Client: The target is bacterial dephospho-CoA kinase: MIRVALAGGIGSGKSAATAYLRGRGYLVVDADEVAREVVRPGRPAFMALVDAFGSALLDPSGALDRAFLAGIVFSDPSARRRVEAITHPRIGEAMAAVLEGAAGDVAFVALPLYRSEHRDLLGLDEVWALEVSPETALARLSAERNMEPADARARIAAQVTNEERRRLADRVIDNEGSLEDLHRSLDDALAGLGAGARRG

The starting binder is: SYKLYILLLYLFAVKMGNGFWAALLDENYNEEKRSPEGSGEFSSEEKSLLEKYAKKIKEAKSDEEIRQIYFEIAAEVQ

The predicted pose of the binder on its target:
């Protein structure tokens, strides 16, 4: 099985790319969804976190209090390591289970914050960078996500640049154009997975 | 405001290279979810604070600097 990371910043159109690949019959594992699932109420990691940090960890609905967790993670490196020791093995188990159960020759892993260590951790064979200009990303976040422009600009500015992302990627998938253009670029990239091995 | 505070925490998570925390801390980080309609615009004061702290977060070079900026945000932004 070939494992391909689909990387891209906020507003790059990963949801549209993911939907198309799923429609073509490919498994697409969303790493952020797996991470959230692992810590849902009642799950082993959730219960271990509550055991470790007490009910102060919980919001009024009984879910994790995200602001409280942020405070722990950013103000106390020892507590951060403790949280990570509880959650990372469960994320790894969940990712492995989904990929091991997969049929077919290719699976995709959607990673909004791709880093070089992901390649070995997830056994990735290729990394595709979904690319869009900051201006187009801003417009899409406003129109499609109803995001306040200052919010969107701050998030875009905080992420790695397209240039930085290209240095870590094997392919660039341009998404500046129409949905049809995106689909054609994805089809070309899919075709290239076998042909690239033969070009030598 | 709480919206500004959560955005600043997201910027911390991205700075630290921790996509797990970024995704966990901000429900709007999910690319498939639309933000709730009627989310207020940031005020001029909130935009000023955002500009100030986004710059400090970007320029931070150590865990100790990140910790200090976090406490400044917690005190000033709530």
């Amino acid at each position: 099985m070939i494992r391909v990371a689909l990387a891209g910043g906020i507003g790059s159109g990963k949801s549209a790319a993911t939907a198309y690949l799923r429609g073509r019959g490919y498994l697409v594992v969303d790493a952020d969804e797996v991470a959230r699932e692992v810590v849902r109420p009642g799950r082993p990691a959730f219960m271990a976190l509550v055991d470790a940090f007490g009910s102060a960890l919980l919001d009024p609905s009984g879910a994790l209090d995200r602001a409280f967790l942020a405070g722990i993670v950013f103000s106390d490196p020892s507590a951060r390591r403790r949280v990570e020791a509880i959650t990372h093995p469960r994320i790894g188990e969940a990712m492995a289970a989904v990929l091991e159960g997969a049929a077919g020759d290719v699976a995709f892993v959607a990673l909004p914050l791709y880093r070089s260590e992901h390649r070995d951790l997830l056994g990735l064979d290729e990394v595709w960078a979904l690319e869009v200009s900051p201006e187009t990303a801003l417009a899409r976040l406003s129109a499609e996500r109803n995001m306040e422009p200052a919010d969107a600009r701050a998030r875009i500015a905080a992420q790695v640049t397209n240039e930085e992302r290209r240095r870590l990627a094997d392919r660039v998938i341009d998404n500046e154009g129409s949905l049809e253009d995106l689909h054609r670029s994805l089809d070309d990239a899919l075709a290239g997975l076998g042909a690239g091995a033969r070009r030598g | 405001s709480y919206k500004l505070y959560i955005l600043l925490l997201y910027l911390f998570a991205v700075k630290m290279g921790n996509g797990f925390w970024a995704a966990l801390l901000d429900e709007n980080y999910n690319e498939e979810k639309r933000s709730p309609e009627g989310s207020g615009e940031f005020s001029s004061e909130e935009k000023s604070l955002l500009e100030k702290y986004a710059k400090k977060i970007k320029e931070a070079k150590s865990d100790e600097e990140i910790r200090q900026i976090y406490f400044e945000i917690a005190a000033e932004v709530q």

Consultant: Every structure and binding outcome here is predicted from modeled complexes, not measured.

Client: A23Q/Y70K: keep or toss, binding-wise?

Consultant: Toss; predicted binding worsens greatly. Binder A23, in helix 2, sits against target D32, while Y70, in helix 4, covers target G71, F74 and S75. The mutant cannot be placed reliably. Crowding at 23 or losing the ring at 70 could be responsible.

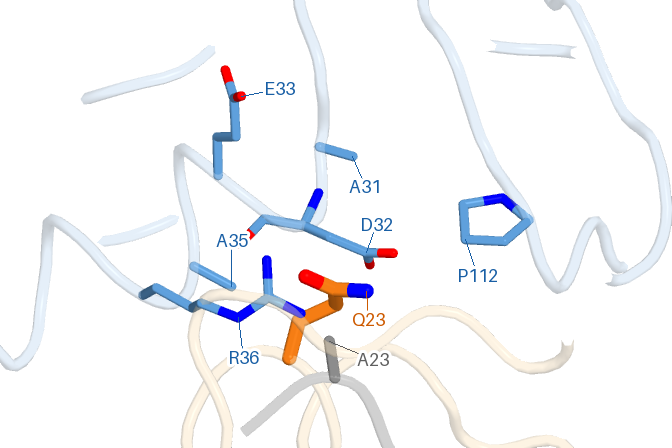
A23Q overlaid on the earlier pose near target D32 and R36, with the old side chain gray, the new orange and target residues blue. Here and below, any dashes link polar atoms that lie close in one sampled model; a bond that most other predictions lack is treated as absent in the text.

Client: Is K3V/L25Q a poorer binder than the starting design?

Consultant: Yes, far poorer in the prediction, with no dependable pose. Binder K3 only grazes the target, but L25, in helix 2, rests on target A70 and F74. A polar amide on that greasy patch is the likelier problem.

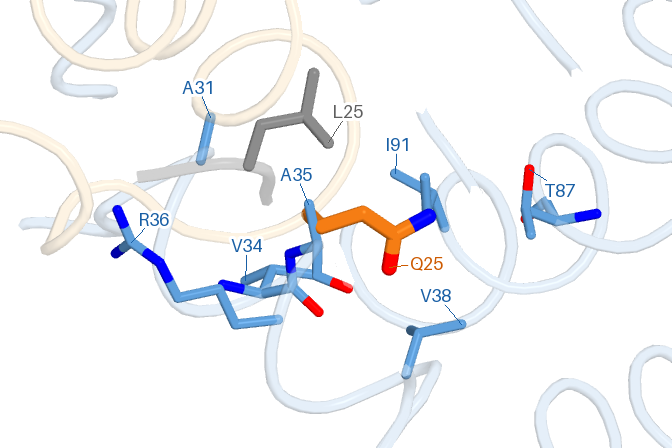
L25Q overlaid on the earlier pose, with target A35, R36 and T87.

Client: Briefly: L7N/N18R and binding?

Consultant: Expected to impair it. In helix 1, binder position 7 trades packing against target D151 and R155 for a hydrogen bond to R155. Binder loop residue 18 turns its hydrogen bond with target E84 into a salt bridge, but nears target R80, which may repel it.

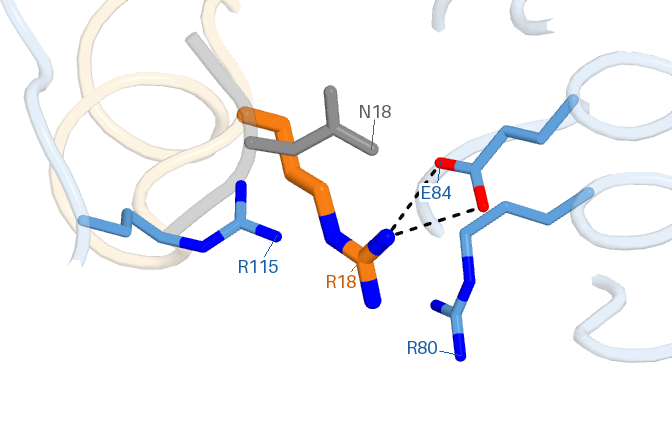
N18R beside target R80, E84 and R115.

Client: Explain how A13W/R34Y changes binding.

Consultant: It sharply erodes predicted binding, so the start remains the working design. Binder A13 brushes target F74, and binder R34 hydrogen-bonds to the backbone of target E144. Tryptophan may not fit, or that bond may be missed; the mutant's pose is too uncertain to tell.

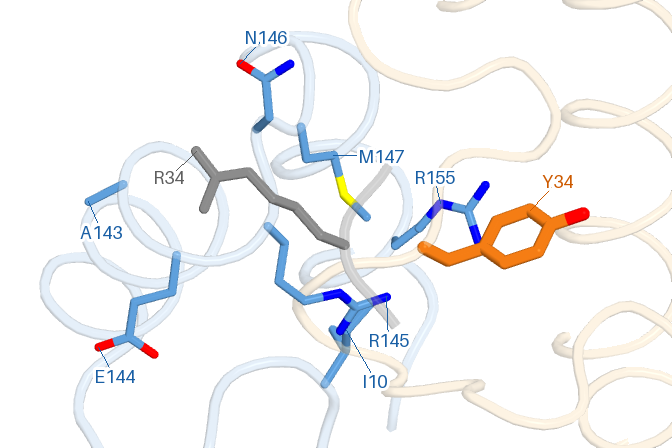
R34Y overlaid on the earlier pose near target E144 and R145.

Client: True or false: F12I/E31D would cost some binding.

Consultant: False; it gains predicted binding and becomes the working design. Binder I12 keeps helix 1 against target F74, which binder W21 now also reaches. In helix 2, position 31 exchanges a salt bridge with target K14 for backbone hydrogen bonds to target S15 and R145. Neither substitution can be credited alone.

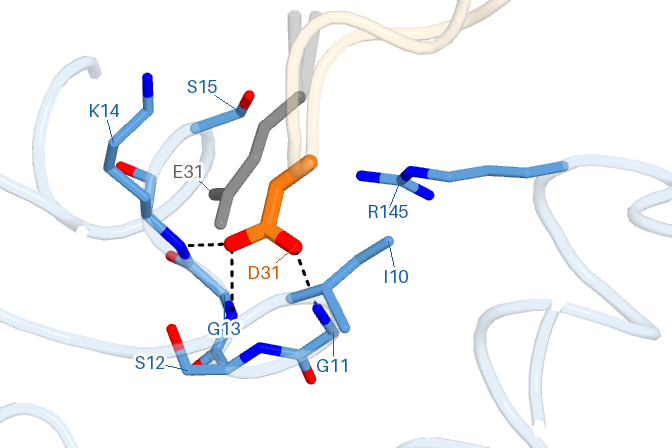
E31D with target K14, S15 and R145.

Client: L50E/Y70I: keep or toss?

Consultant: Toss; modeled binding worsens. In helix 3, binder position 50 keeps target A154 but loses A150, and binder position 70 loses target G71. A charge probably suits those alanines poorly, and isoleucine covers less surface than tyrosine.

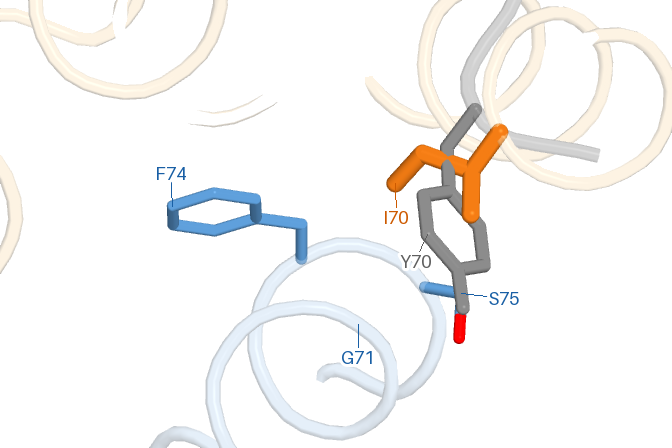
Y70I with target G71, F74 and S75.

Client: Is Y29Q/R67Y a poorer binder than the working design?

Consultant: No, a predicted equivalent, so it is set aside. Binder Q29 adds a hydrogen bond to target R36. In helix 4, Y67 gives up a hydrogen bond to target S75 but gains contact with target F74 and P77, possibly an even trade.

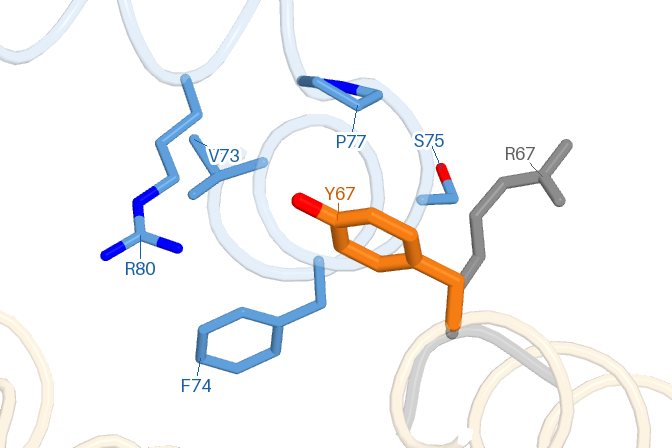
R67Y with target F74, S75 and P77.

Client: Briefly: N30F/R67M and binding?

Consultant: No real effect is predicted, and neither is kept. Binder position 30 stays at the fringe. Binder M67 still lies against target S75 without arginine's hydrogen bond, suggesting that bond is dispensable.

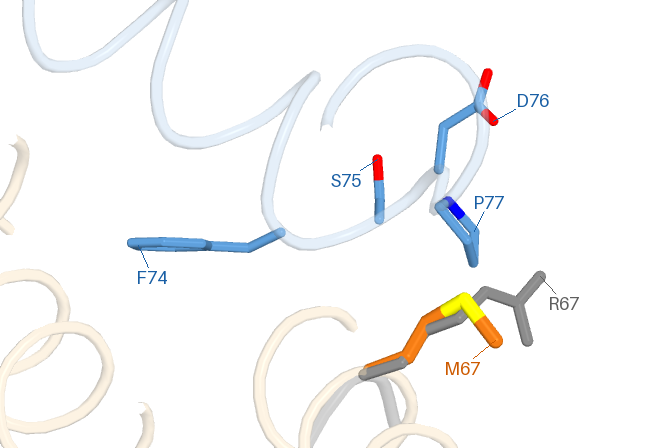
R67M near target S75 and P77.

Client: How does W21I/Y29Q change binding?

Consultant: It boosts predicted binding, and both are carried forward. In helix 2, binder I21 retains tryptophan's contacts with target L69, A70, V73 and F74, dropping R66. Binder position 29 lets go of target R36, while binder L11 and A13 gain packing on target A158 and F74, respectively. A compact side chain at 21 may let the helices settle better, though its effect is not isolated.

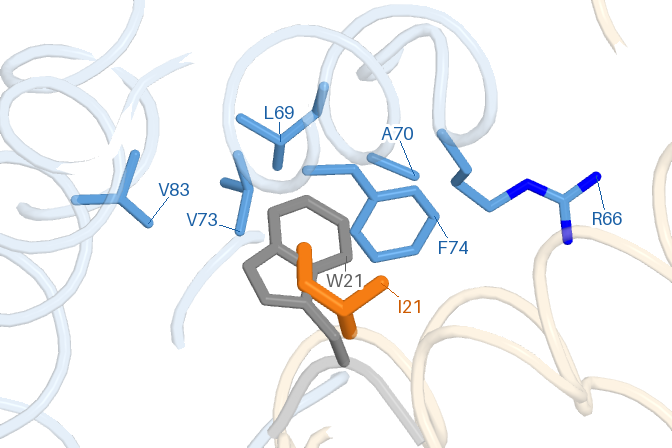
W21I among target L69, A70, V73 and F74.

Client: True or false: L7Y/L24F would cost some binding.

Consultant: True, binding is lost in the prediction, so both are dropped. Binder Y7 adds a hydrogen bond to target D151. In helix 2, F24 reaches target V39, L64 and L69 but loses R36 and a backbone hydrogen bond to R66. The contacts don't clearly explain the loss, though the rings may be too bulky.

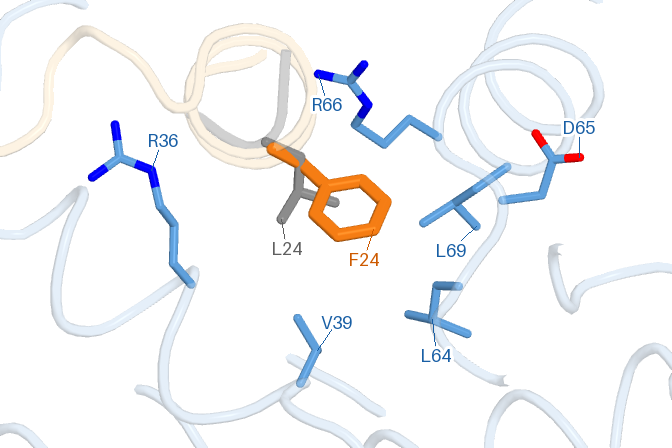
L24F among target V39, L64, R66 and L69.

Client: V14A/D31E: keep or toss?

Consultant: Either. Computed binding is about the same, so the working design stands. Alanine at binder position 14 largely withdraws from target L113, A158 and Q159, and neither acid at 31 holds a lasting contact. A salt bridge gained between binder D26 and target R155 may compensate.

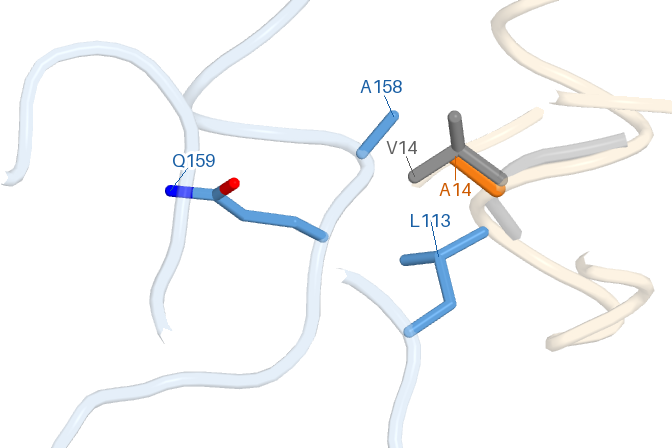
V14A with target L113, A158 and Q159.

Client: Is N28K/F42S a poorer binder than the working design?

Consultant: No, it models as equivalent and is not adopted. Binder N28 only skims target R145, and binder loop residue F42 leans on target D151. Neither replacement engages the target steadily, so those contacts seem to matter little.

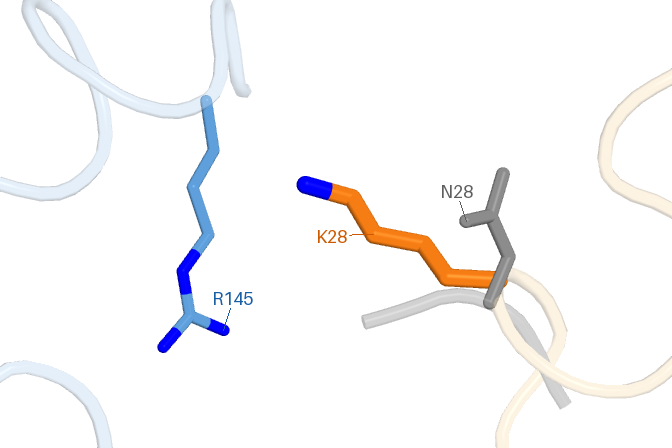
N28K with target R145.

Client: Briefly: L24K/R67K and binding?

Consultant: Essentially no predicted effect, so neither is retained. Binder position 24 shifts from target R36 and R66 to V39, perhaps using lysine's hydrocarbon stem in place of leucine. Binder K67 touches target S75 as arginine does.

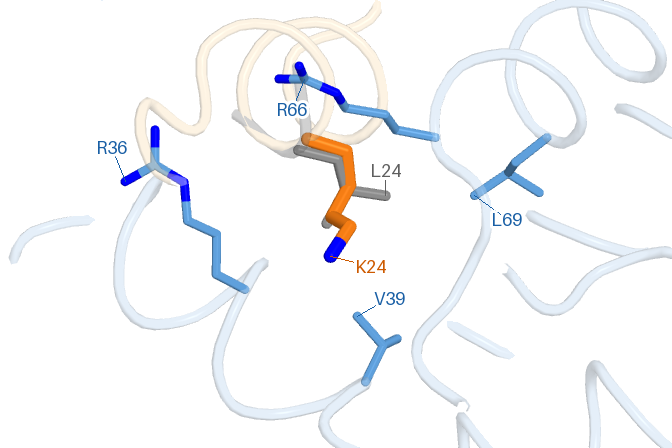
L24K with target R36, V39 and R66.

Client: Explain briefly how I21M/D31E changes binding.

Consultant: It leaves expected binding as is, and the working design too. Binder M21 holds target L69, A70 and V73 but loses F74, while position 31 stays disengaged. This patch apparently accepts either medium-sized hydrophobic side chain.

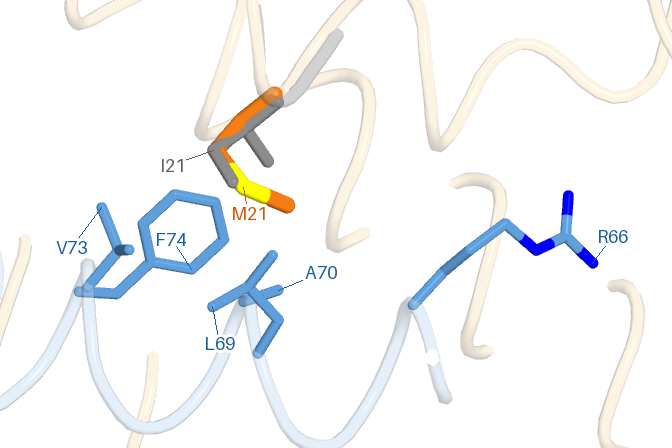
I21M among target L69, A70, V73 and F74.

Client: True or false: K15I/K47N would cost some binding.

Consultant: False; predicted binding is retained, though neither goes forward. In helix 1, binder I15 settles onto target A158, while position 47, in helix 3, loses its salt bridge with target E148. The changes may cancel, or both be minor.

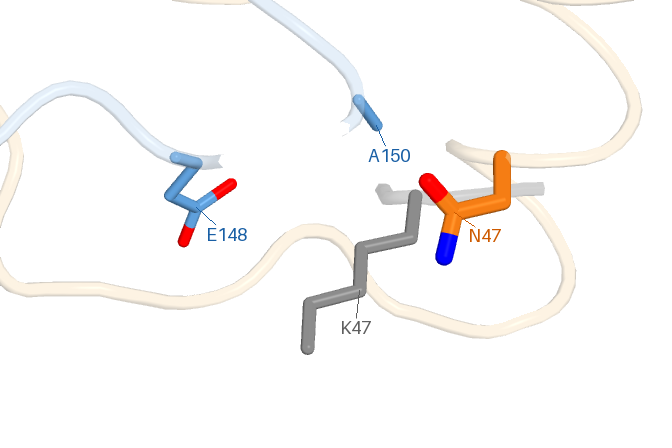
K47N near target E148 and A150.

Client: N28A/Q29Y: keep or toss?

Consultant: Keep; predicted binding improves, making this the working design. In helix 2, binder position 28 goes from skimming target R145 to resting on R66. The restored binder Y29 packs against and hydrogen-bonds to target D151, where glutamine has no stable partner. Binder D26 also gains a salt bridge with target R155. Together they plausibly anchor this helix to two parts of the target.

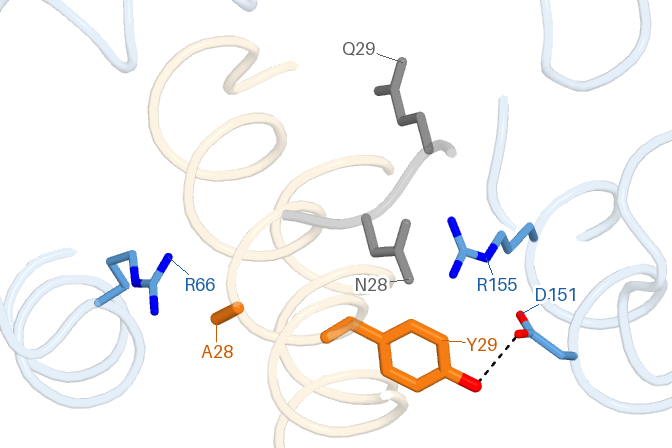
N28A/Q29Y with target R66, D151 and R155, the earlier binder overlaid on the new pose.

Client: Is I12S/K15I a poorer binder than the working design?

Consultant: No, a predicted equivalent, and it is left aside. Binder S12 still touches target F74, and binder I15 again meets target A158, which lysine hardly reaches. That gain might offset the smaller side chain at 12.

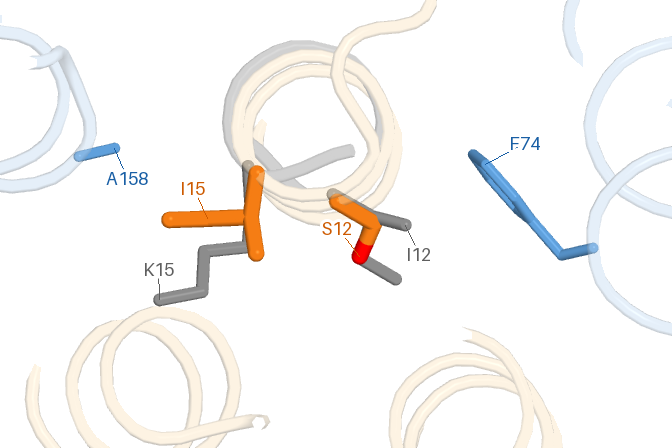
I12S/K15I with target F74 and A158.

Client: Which design ranks highest overall?

Consultant: The one carrying F12I/W21I/N28A/E31D, which has a confidently modeled interface and is predicted to bind far better than the start: SYKLYILLLYLIAVKMGNGFIAALLDEAYNDEKRSPEGSGEFSSEEKSLLEKYAKKIKEAKSDEEIRQIYFEIAAEVQ

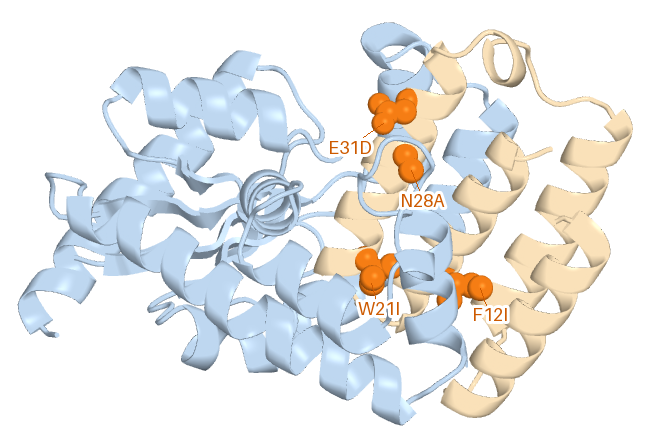
The final complex, target pale blue and binder pale orange, with side chains that differ from the start as orange spheres.

Client: What does this target want from a binder?

Consultant: The predictions favor hydrophobic coverage of target L69, A70, V73 and F74, supplied by binder L9, I12, A13, M16, I21, L25 and Y70. Isoleucine or methionine suits position 21. Binder F20 and L24 cover the area around target V39, while binder L7, Y10, L11 and L50 line the stretch from target A150 to A158.

Around that core, they favor a small residue at binder 28 together with tyrosine at 29, and acids facing target arginines: binder D26 meets R155, and binder E27 and D31 meet R66. Binder positions 15 and 67 appear tolerant.

Because substitutions come in pairs, the cautions are inferences: avoid polar replacements at binder 25 and 50, extra bulk at 13 and 23, a ring at 24, and giving up L7 or Y70.